Student: The target is the ribonuclease P protein component from a Flavobacteriales bacterium: MFSFHKQERLNNKKRINKLFRSGKFFSQEPFQIYWLETKQEKNIIELLVSVPKKNIKFAVNRNIIKRMVKEAYRLNKKALQEQVNREKKSFSVAIIYMNNKIPSYLYVEKKIKLILERFTTII

The starting nanobody, numbered sequentially, is: QVQLQESGGGLVQAGGSLRLSCAASGRTFILEDMGWFRQAPGKEREFVAAVDLSDGSTYYADSVKGRFTISRDNAKNTVFLQMNSLKPEDTAVYYCAGLAYDGDPRDEESIVYWGKGTQVTVSS

The two are predicted to dock like this:
């Protein structure tokens, strides 16, 4: 069963601010990724997906891309989530879309898999 | 990661004008809005003005509407605050502010990046 629960969504303003101020980052074209280990009671990854207005002008298109990223994450997060649970860690993560064109889902999923695989090696 | 550097503060007589600048450097691609807050002695920091870096929409506090103008350069990464008809009540430290995600640039809690501040003093 693949899920993406409300508690996995990064929406706390203080944690978002700390992520961007102090987080580590890497690139996986077409994405920029910020991440930061946090201290929370749950062993969880909180995810923010950002599609900047300056890159994708219309909200309908930004929402399409956000849904693609969230779906790719939902379907491919299992191994990473199990590792986070075993190691009793929590993280804030932002995935930021940097291109000015709407990608295909297959392209997004390929890149999200690479991002998640990289996370398992750096955390 | 993003650094904001203000300039242009100083001492001016009431009725005068000043132009503040804020240059952003580092990973500036993350910025969605830029703007200004100010803090007078003994008061809380308050919103002054902001500009949306994607479409140029501007926002002003009621206390400065018609007197202050926020703008940005075409080369990007710099915003300006033109302050006209200055009053002693405008005396404050002015802080450049940067918003990195989809939030309200008028809400202090949404601001991710702050400059160190520049003093503006308006004498009577």
């Amino acid at each position: 069963m693949f899920s993406f629960h409300k508690q996995e969504r990064l929406n706390n303003k203080k944690r978002i601010n700390k992520l961007f101020r102090s987080g580590k980052f890497f690139s996986q074209e077409p994405f920029q990724i910020y991440w930061l280990e946090t201290k929370q009671e749950k062993n969880i990854i909180e995810l923010l997906v950002s599609v900047p207005k300056k890159n994708i002008k219309f909200a309908v298109n930004r929402n399409i891309i956000k849904r693609m990223v969230k779906e790719a994450y939902r379907l491919n997060k299992k191994a990473l989530q199990e590792q986070v649970n075993r190691e009793k860690k929590s993280f804030s993560v932002a995935i930021i879309y940097m291109n000015n064109k709407i990608p295909s889902y297959l392209y997004v999923e390929k890149k999200i898999k690479l991002i998640l695989e990289r996370f398992t090696t750096i955390i | 990661q993003v650094q904001l550097q203000e300039s242009g503060g100083g001492l001016v007589q009431a009725g005068g004008s000043l132009r503040l600048s804020c240059a952003a450097s580092g990973r500036t691609f993350i910025l969605e809005d830029m703007g200004w807050f100010r803090q007078a002695p003994g008061k809380e920091r308050e919103f002054v003005a902001a500009v949306d870096l994607s479409d140029g929409s501007t926002y002003y506090a009621d206390s400065v509407k018609g007197r202050f103008t926020i703008s940005r350069d075409n080369a990007k990464n710099t915003v300006f605050l033109q302050m006209n008809s200055l009053k002693p009540e405008d005396t404050a430290v002015y802080y450049c502010a940067g918003l990195a995600y989809d939030g309200d640039p008028r809400d202090e809690e949404s601001i991710v990046y702050w400059g160190k501040g520049t003093q503006v003093t308006v004498s009577s």

Tutor: All structures and binding outcomes here are computed predictions, not measurements.

Student: Which way does affinity move with L31R+Y101W+I111K?

Tutor: Sharply downward in the prediction, with no reliable pose. In the parent, Tyr101 packs against target Ile16 and Phe20, while the backbones of Leu31 and Ile111 hydrogen-bond to target Lys54 and Arg21. Added positive charge may suit this basic surface poorly, but no substitution is isolated.

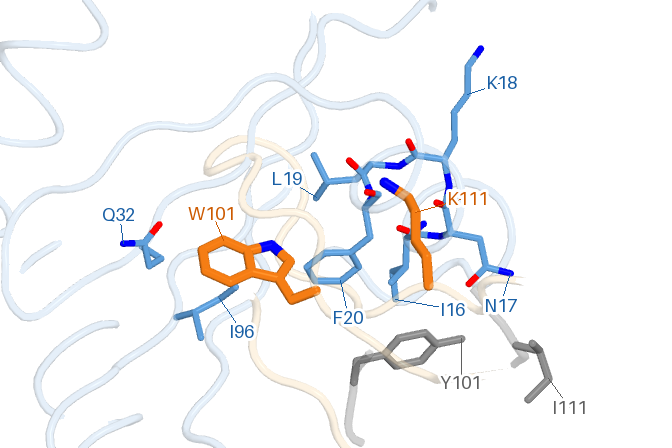
Y101W and I111K laid onto the parent's pose near target Ile16, Asn17 and Phe20, with old side chains gray, new ones orange and target residues blue. Dashes in these pictures mark polar contacts in a single prediction; only those that persist from model to model count as bonds in the text.

Student: Would S54G+Y101W hold the target more firmly?

Tutor: Yes, the model expects so. In CDR3, Trp101 keeps the packing on target Ile16 and Phe20 and reaches Lys13, though Tyr101's hydrogen bond to Asn17 goes. In CDR2, Gly54 only grazes target Lys53 and Lys54, where serine packed. The larger ring may cover the helix better, but either substitution could be responsible. This becomes the parent.

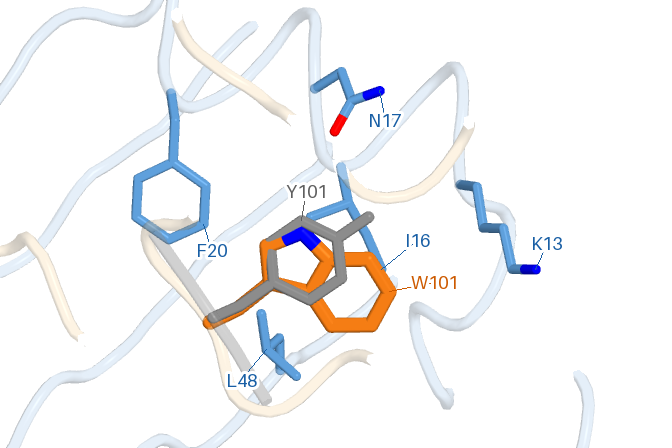
Y101W with target Lys13, Ile16, Asn17 and Phe20.

Student: Does R27G+D55Q reduce affinity?

Tutor: Yes, predicted affinity falls. In CDR1, Gly27 gives up arginine's packing on target Phe25 and hydrogen bonds to Gln32 and Tyr34. Gln55 trades a salt bridge with target Lys53 for contacts with Lys57. Binder Asp33 now pairs with Lys53, apparently without making up the loss.

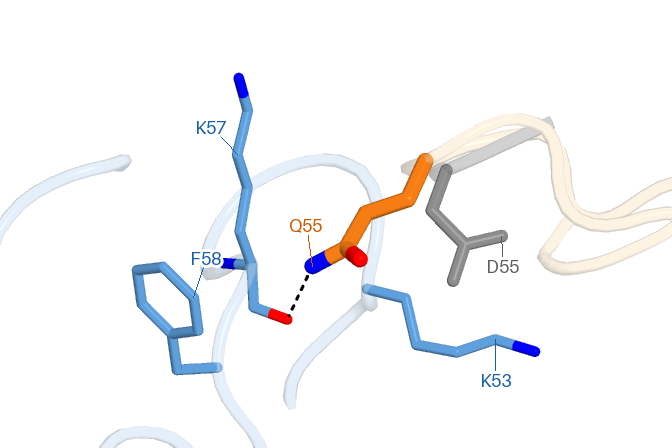
D55Q with target Lys53, Lys57 and Phe58.

Student: What is the net effect of G54L+D107N+I111K?

Tutor: A large predicted loss, without a trustworthy pose. Asn107 lacks the charge for Asp107's salt bridge to target Lys13, Lys111 adds positive charge near target Arg21, and Leu54 adds bulk beside the target's lysine-rich loop. Any could contribute.

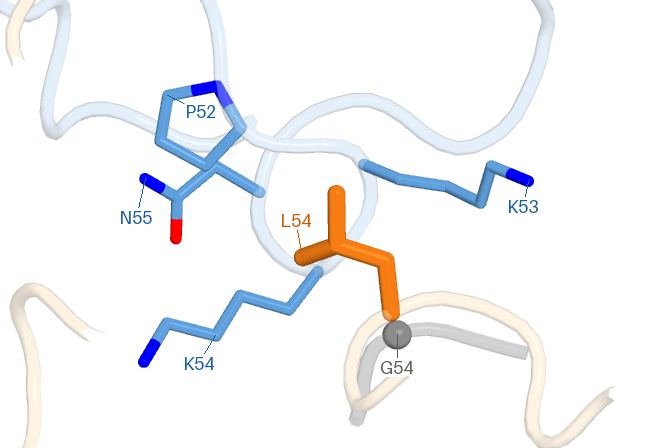
G54L laid onto the parent's pose beside target Lys53 and Lys54.

Student: Where does E32L+S110A+V112T take affinity?

Tutor: Upward, as modelled. Thr112 keeps valine's packing on target Asn17 and adds a hydrogen bond to it, while Ala110 gains a backbone bond to the same residue. Leu32 still packs on target Pro52 but loses glutamate's bond to Ser50. Better pairing with Asn17 plausibly outweighs that, and all three carry forward.

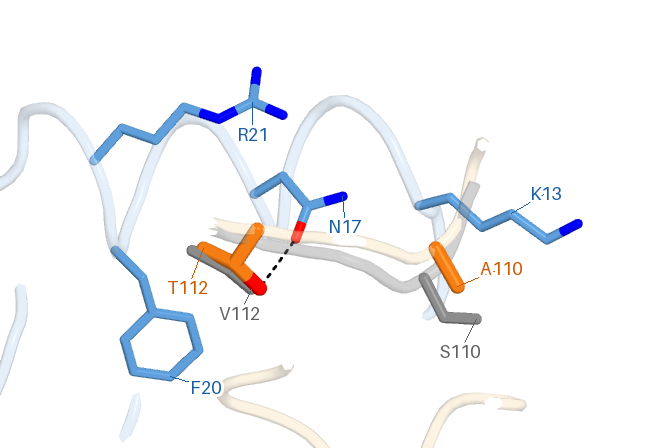
V112T and S110A with target Lys13, Asn17, Phe20 and Arg21.

Student: Would L31E+A100Y+Y113R give a firmer grip?

Tutor: No, a far weaker one is predicted, and the pose is uncertain. The parent's Ala100 and Tyr113 both pack on target Phe20. Tyr100 might crowd it, and Arg113 puts a positive charge near target Arg21. The role of Glu31, whose position bonded through its backbone, is unclear.

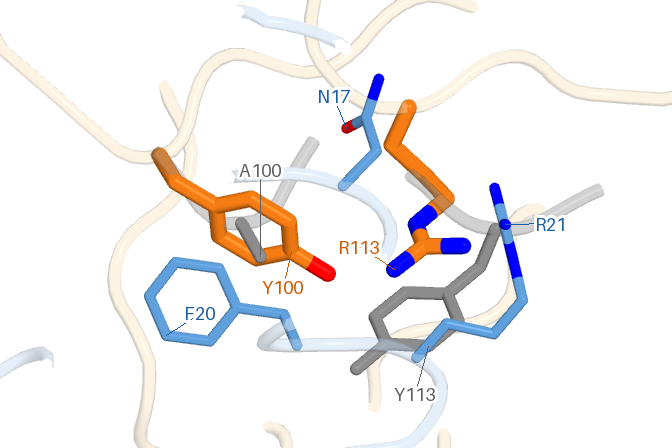
A100Y and Y113R with target Asn17, Phe20 and Arg21.

Student: Does D102E+G103A weaken binding?

Tutor: No, predicted affinity rises. Neither CDR3 position had a stable contact before. Glu102, one carbon longer than aspartate, now forms a salt bridge with target Lys66. Ala103 still makes no lasting contact, though it could stiffen the loop. This is the new parent.

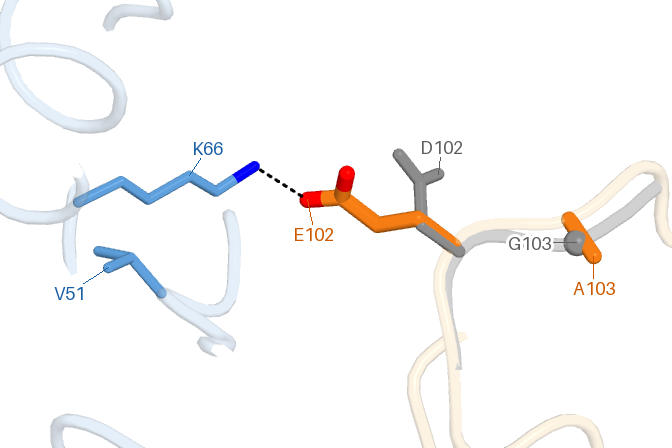
D102E and G103A with target Val51 and Lys66.

Student: What does D107I+T112S do overall?

Tutor: It brings a large loss in computed binding. Ile107 abandons the salt bridge to target Lys13. Ser112 keeps threonine's hydrogen bonds but, lacking the methyl, stops packing on target Asn17. Binder Ala110 also loses its bond there, suggesting a looser CDR3.

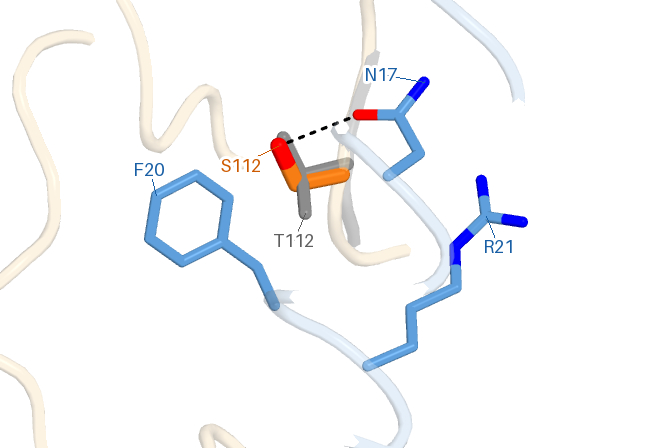
T112S with target Asn17, Phe20 and Arg21.

Student: Which way does A100Y+A110S+Y113F move affinity?

Tutor: Far downward, by prediction. Tyr100 packs on target Phe20 as alanine did, but Phe113 loses both the packing and the hydrogen bond that tyrosine made there, keeping only Arg21. Ser110 loses the backbone bond to target Asn17. The bulky Tyr100 may be displacing its neighbours.

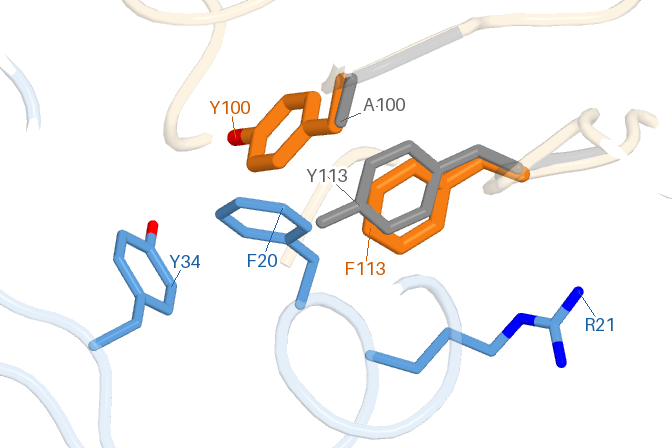
Y113F and A100Y with target Phe20, Arg21 and Tyr34.

Student: Would D107E+T112Q hold on more tightly?

Tutor: No, much less tightly in the model, which finds no dependable pose. Glu107 keeps the charge that paired with target Lys13 but lengthens the side chain, and Gln112 is longer than the threonine resting on target Asn17. Either may spoil the fit.

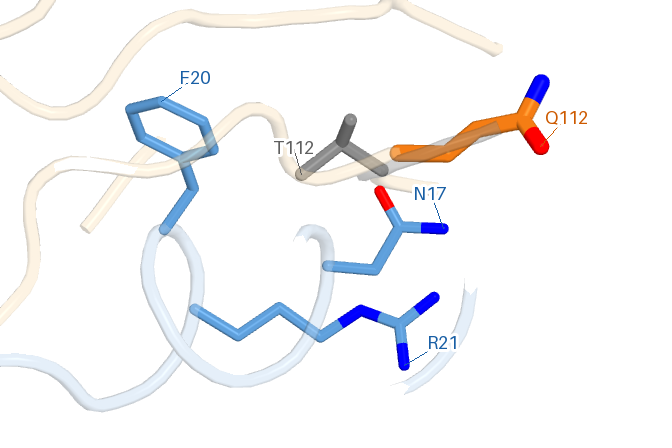
T112Q laid onto the parent's pose near target Asn17, Phe20 and Arg21.

Student: Does E102D+D107N lower affinity?

Tutor: Yes, predicted affinity drops steeply. The shorter Asp102 loses the salt bridge to target Lys66, and the neutral Asn107 merely brushes target Lys13. This trial cannot say which loss matters more.

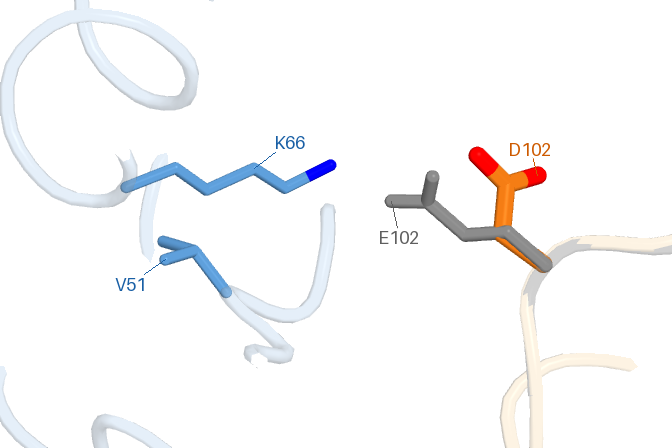
E102D with target Val51 and Lys66.

Student: What is the net result of I30W+L32F?

Tutor: A large predicted loss. Trp30 extends isoleucine's packing from target Tyr34 to Phe20 and Ile96, and Phe32 stays on target Pro52. However, binder Phe29 and Leu31 lose their backbone bonds to target Lys54. The larger rings may push CDR1 out of position, so extra packing need not help.

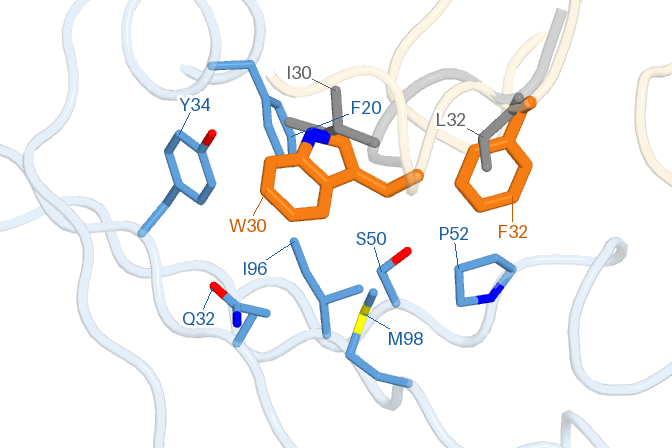
I30W and L32F with target Phe20, Tyr34, Pro52 and Ile96.

Student: In which direction does L53Y+D55Q+Y113E shift affinity?

Tutor: Strongly downward, the model suggests, with no convincing pose. Gln55 cannot keep the salt bridge to target Lys53, and Glu113 removes the ring that packed on target Phe20 and Arg21. Tyr53 enlarges a residue that hardly met target Lys54. Their effects cannot be separated.

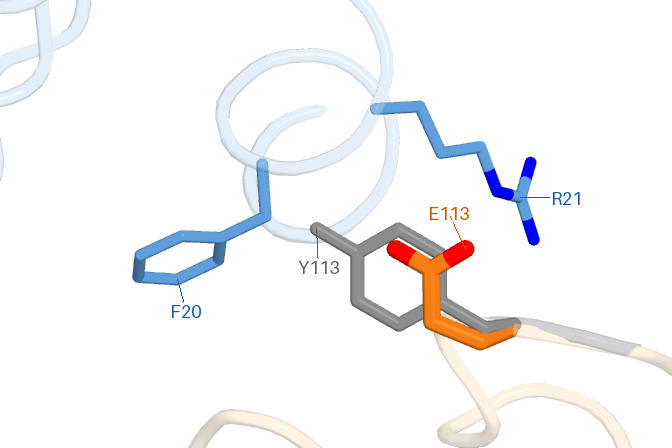
Y113E laid onto the parent's pose beside target Phe20 and Arg21.

Student: Would R27Q+F29Y+G54T bind more firmly?

Tutor: No, far less firmly, as computed. Gln27 keeps the packing on target Phe25 but loses the hydrogen bonds to target Gln32 and Tyr34. Tyr29 takes those partners over while losing phenylalanine's packing on target Met98, and Thr54 packs on target Lys54. These exchanges don't readily explain so large a drop.

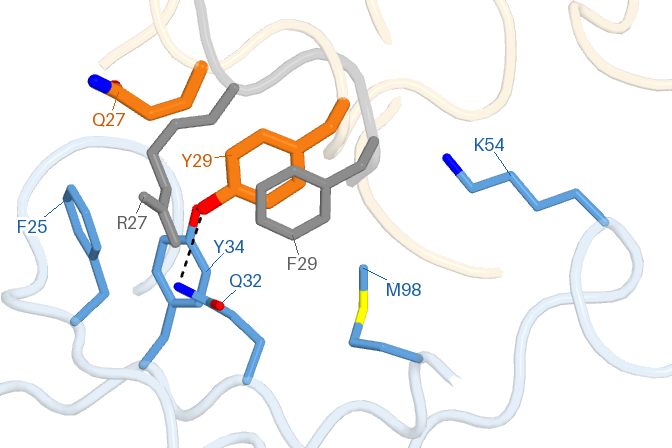
F29Y and R27Q with target Phe25, Gln32, Tyr34 and Met98.

Student: Does D107T+T112V cost affinity?

Tutor: Yes, a great deal in the prediction, and no pose is secure. Thr107 has no charge to offer target Lys13, and Val112 has no hydroxyl for target Asn17. Earlier parents docked with Val112, so position 107 is the likelier cause.

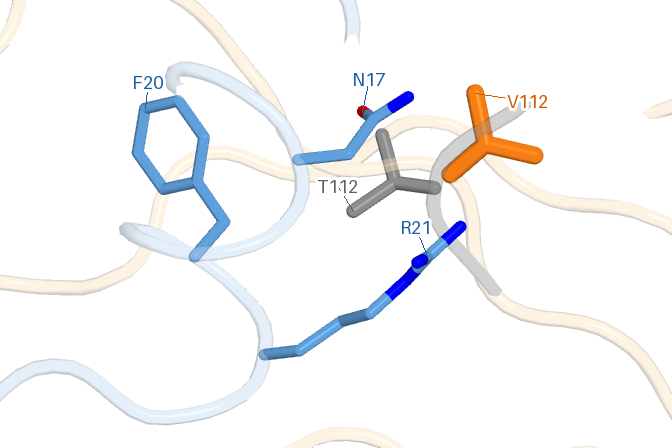
T112V laid onto the parent's pose near target Asn17, Phe20 and Arg21.

Student: What is the net effect of E102D+A110S?

Tutor: Essentially none is predicted, and the parent stays. Asp102 loses the salt bridge to target Lys66, while Ser110 keeps the backbone bond to target Asn17. That bridge therefore seems dispensable, which points to D107N as the main problem in E102D+D107N.

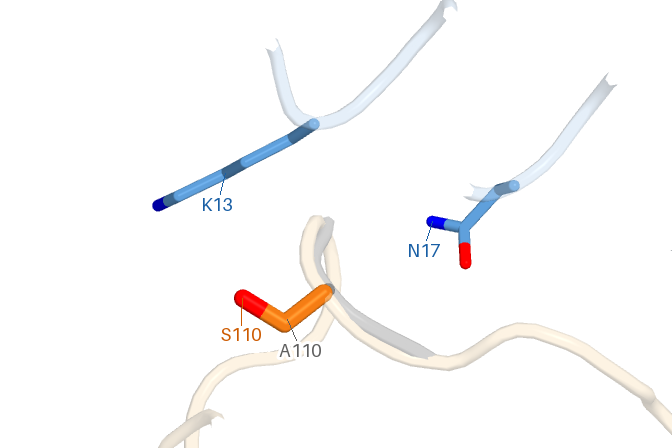
A110S with target Lys13 and Asn17.

Student: Which way does affinity go with L32Q+D33A+Y113F?

Tutor: Upward, according to the model. Gln32 keeps leucine's packing on target Pro52 and restores a hydrogen bond to Ser50. Ala33, like the aspartate, has no stable contact. Phe113 loses tyrosine's hydrogen bond but packs on both target Phe20 and Arg21, which further implicates Tyr100 in the earlier A100Y+A110S+Y113F result. All three enter the parent, with the credit unresolved.

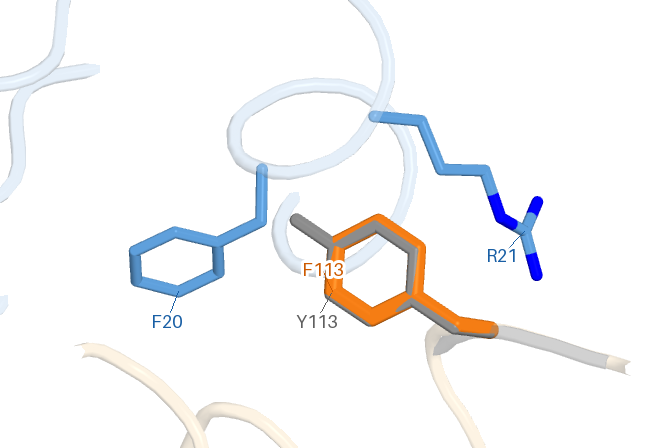
Y113F with target Phe20 and Arg21.

Student: Would R27W+G54Q+D107Y tighten the hold?

Tutor: No, it is predicted to loosen greatly. Trp27 packs on target Phe25 and Tyr34 but lacks arginine's hydrogen bonds, and Tyr107 loses the salt bridge to target Lys13. Gln54 gains contacts with target Lys53 and Lys54, apparently too little to compensate.

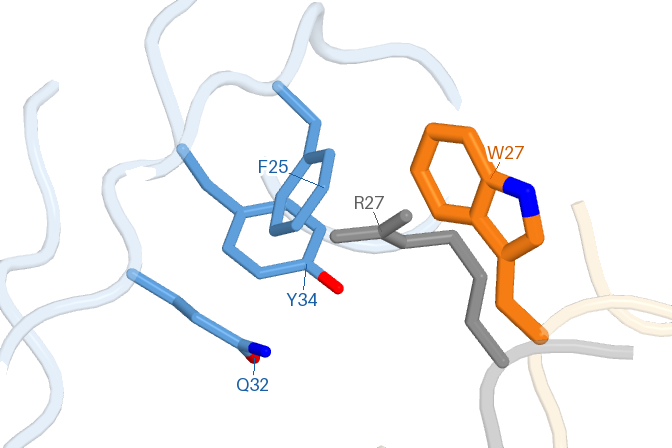
R27W with target Phe25, Gln32 and Tyr34.

Student: Which design comes out best overall?

Tutor: The parent produced by L32Q+D33A+Y113F, which has a confidently modelled interface and far better predicted binding than the start: QVQLQESGGGLVQAGGSLRLSCAASGRTFILQAMGWFRQAPGKEREFVAAVDLGDGSTYYADSVKGRFTISRDNAKNTVFLQMNSLKPEDTAVYYCAGLAWEADPRDEEAITFWGKGTQVTVSS

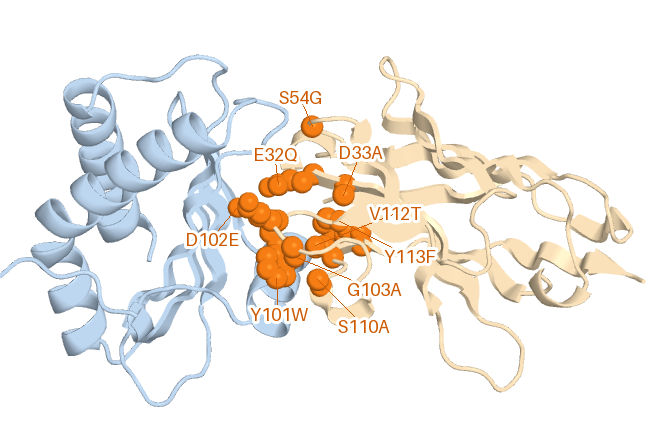
The final complex, with the target pale blue, the binder pale orange and side chains that differ from the start as orange spheres.

Student: So what does this target want from a binder?

Tutor: The predictions favor a CDR3 fitted closely to the target helix running from Lys13 to Arg21. Around target Phe20, they favor a small Ala100, a broad Trp101 and an aromatic ring at 113. Thr112 offers target Asn17 both packing and a hydroxyl, while the backbone of binder residues 109 to 112 bonds to Asn17 and Arg21.

They also favor acids facing the target's lysines: Asp107 for Lys13, and Asp52 and Asp55 for Lys53. Every variant replacing Asp107 fares far worse, even with glutamate, though each carries other substitutions too. Glu102's bridge to target Lys66 looks optional.

In CDR1, the favored Arg27 hydrogen-bonds to target Gln32 and Tyr34, Phe29 and Ile30 supply hydrophobic packing, and the binder's Gln32 meets target Ser50 and Pro52.

The predictions lean against replacing Arg27 or Asp55, putting lysine at 111, and adding bulk at 30, 54 or 100. Since substitutions always come in groups, those warnings remain inferences.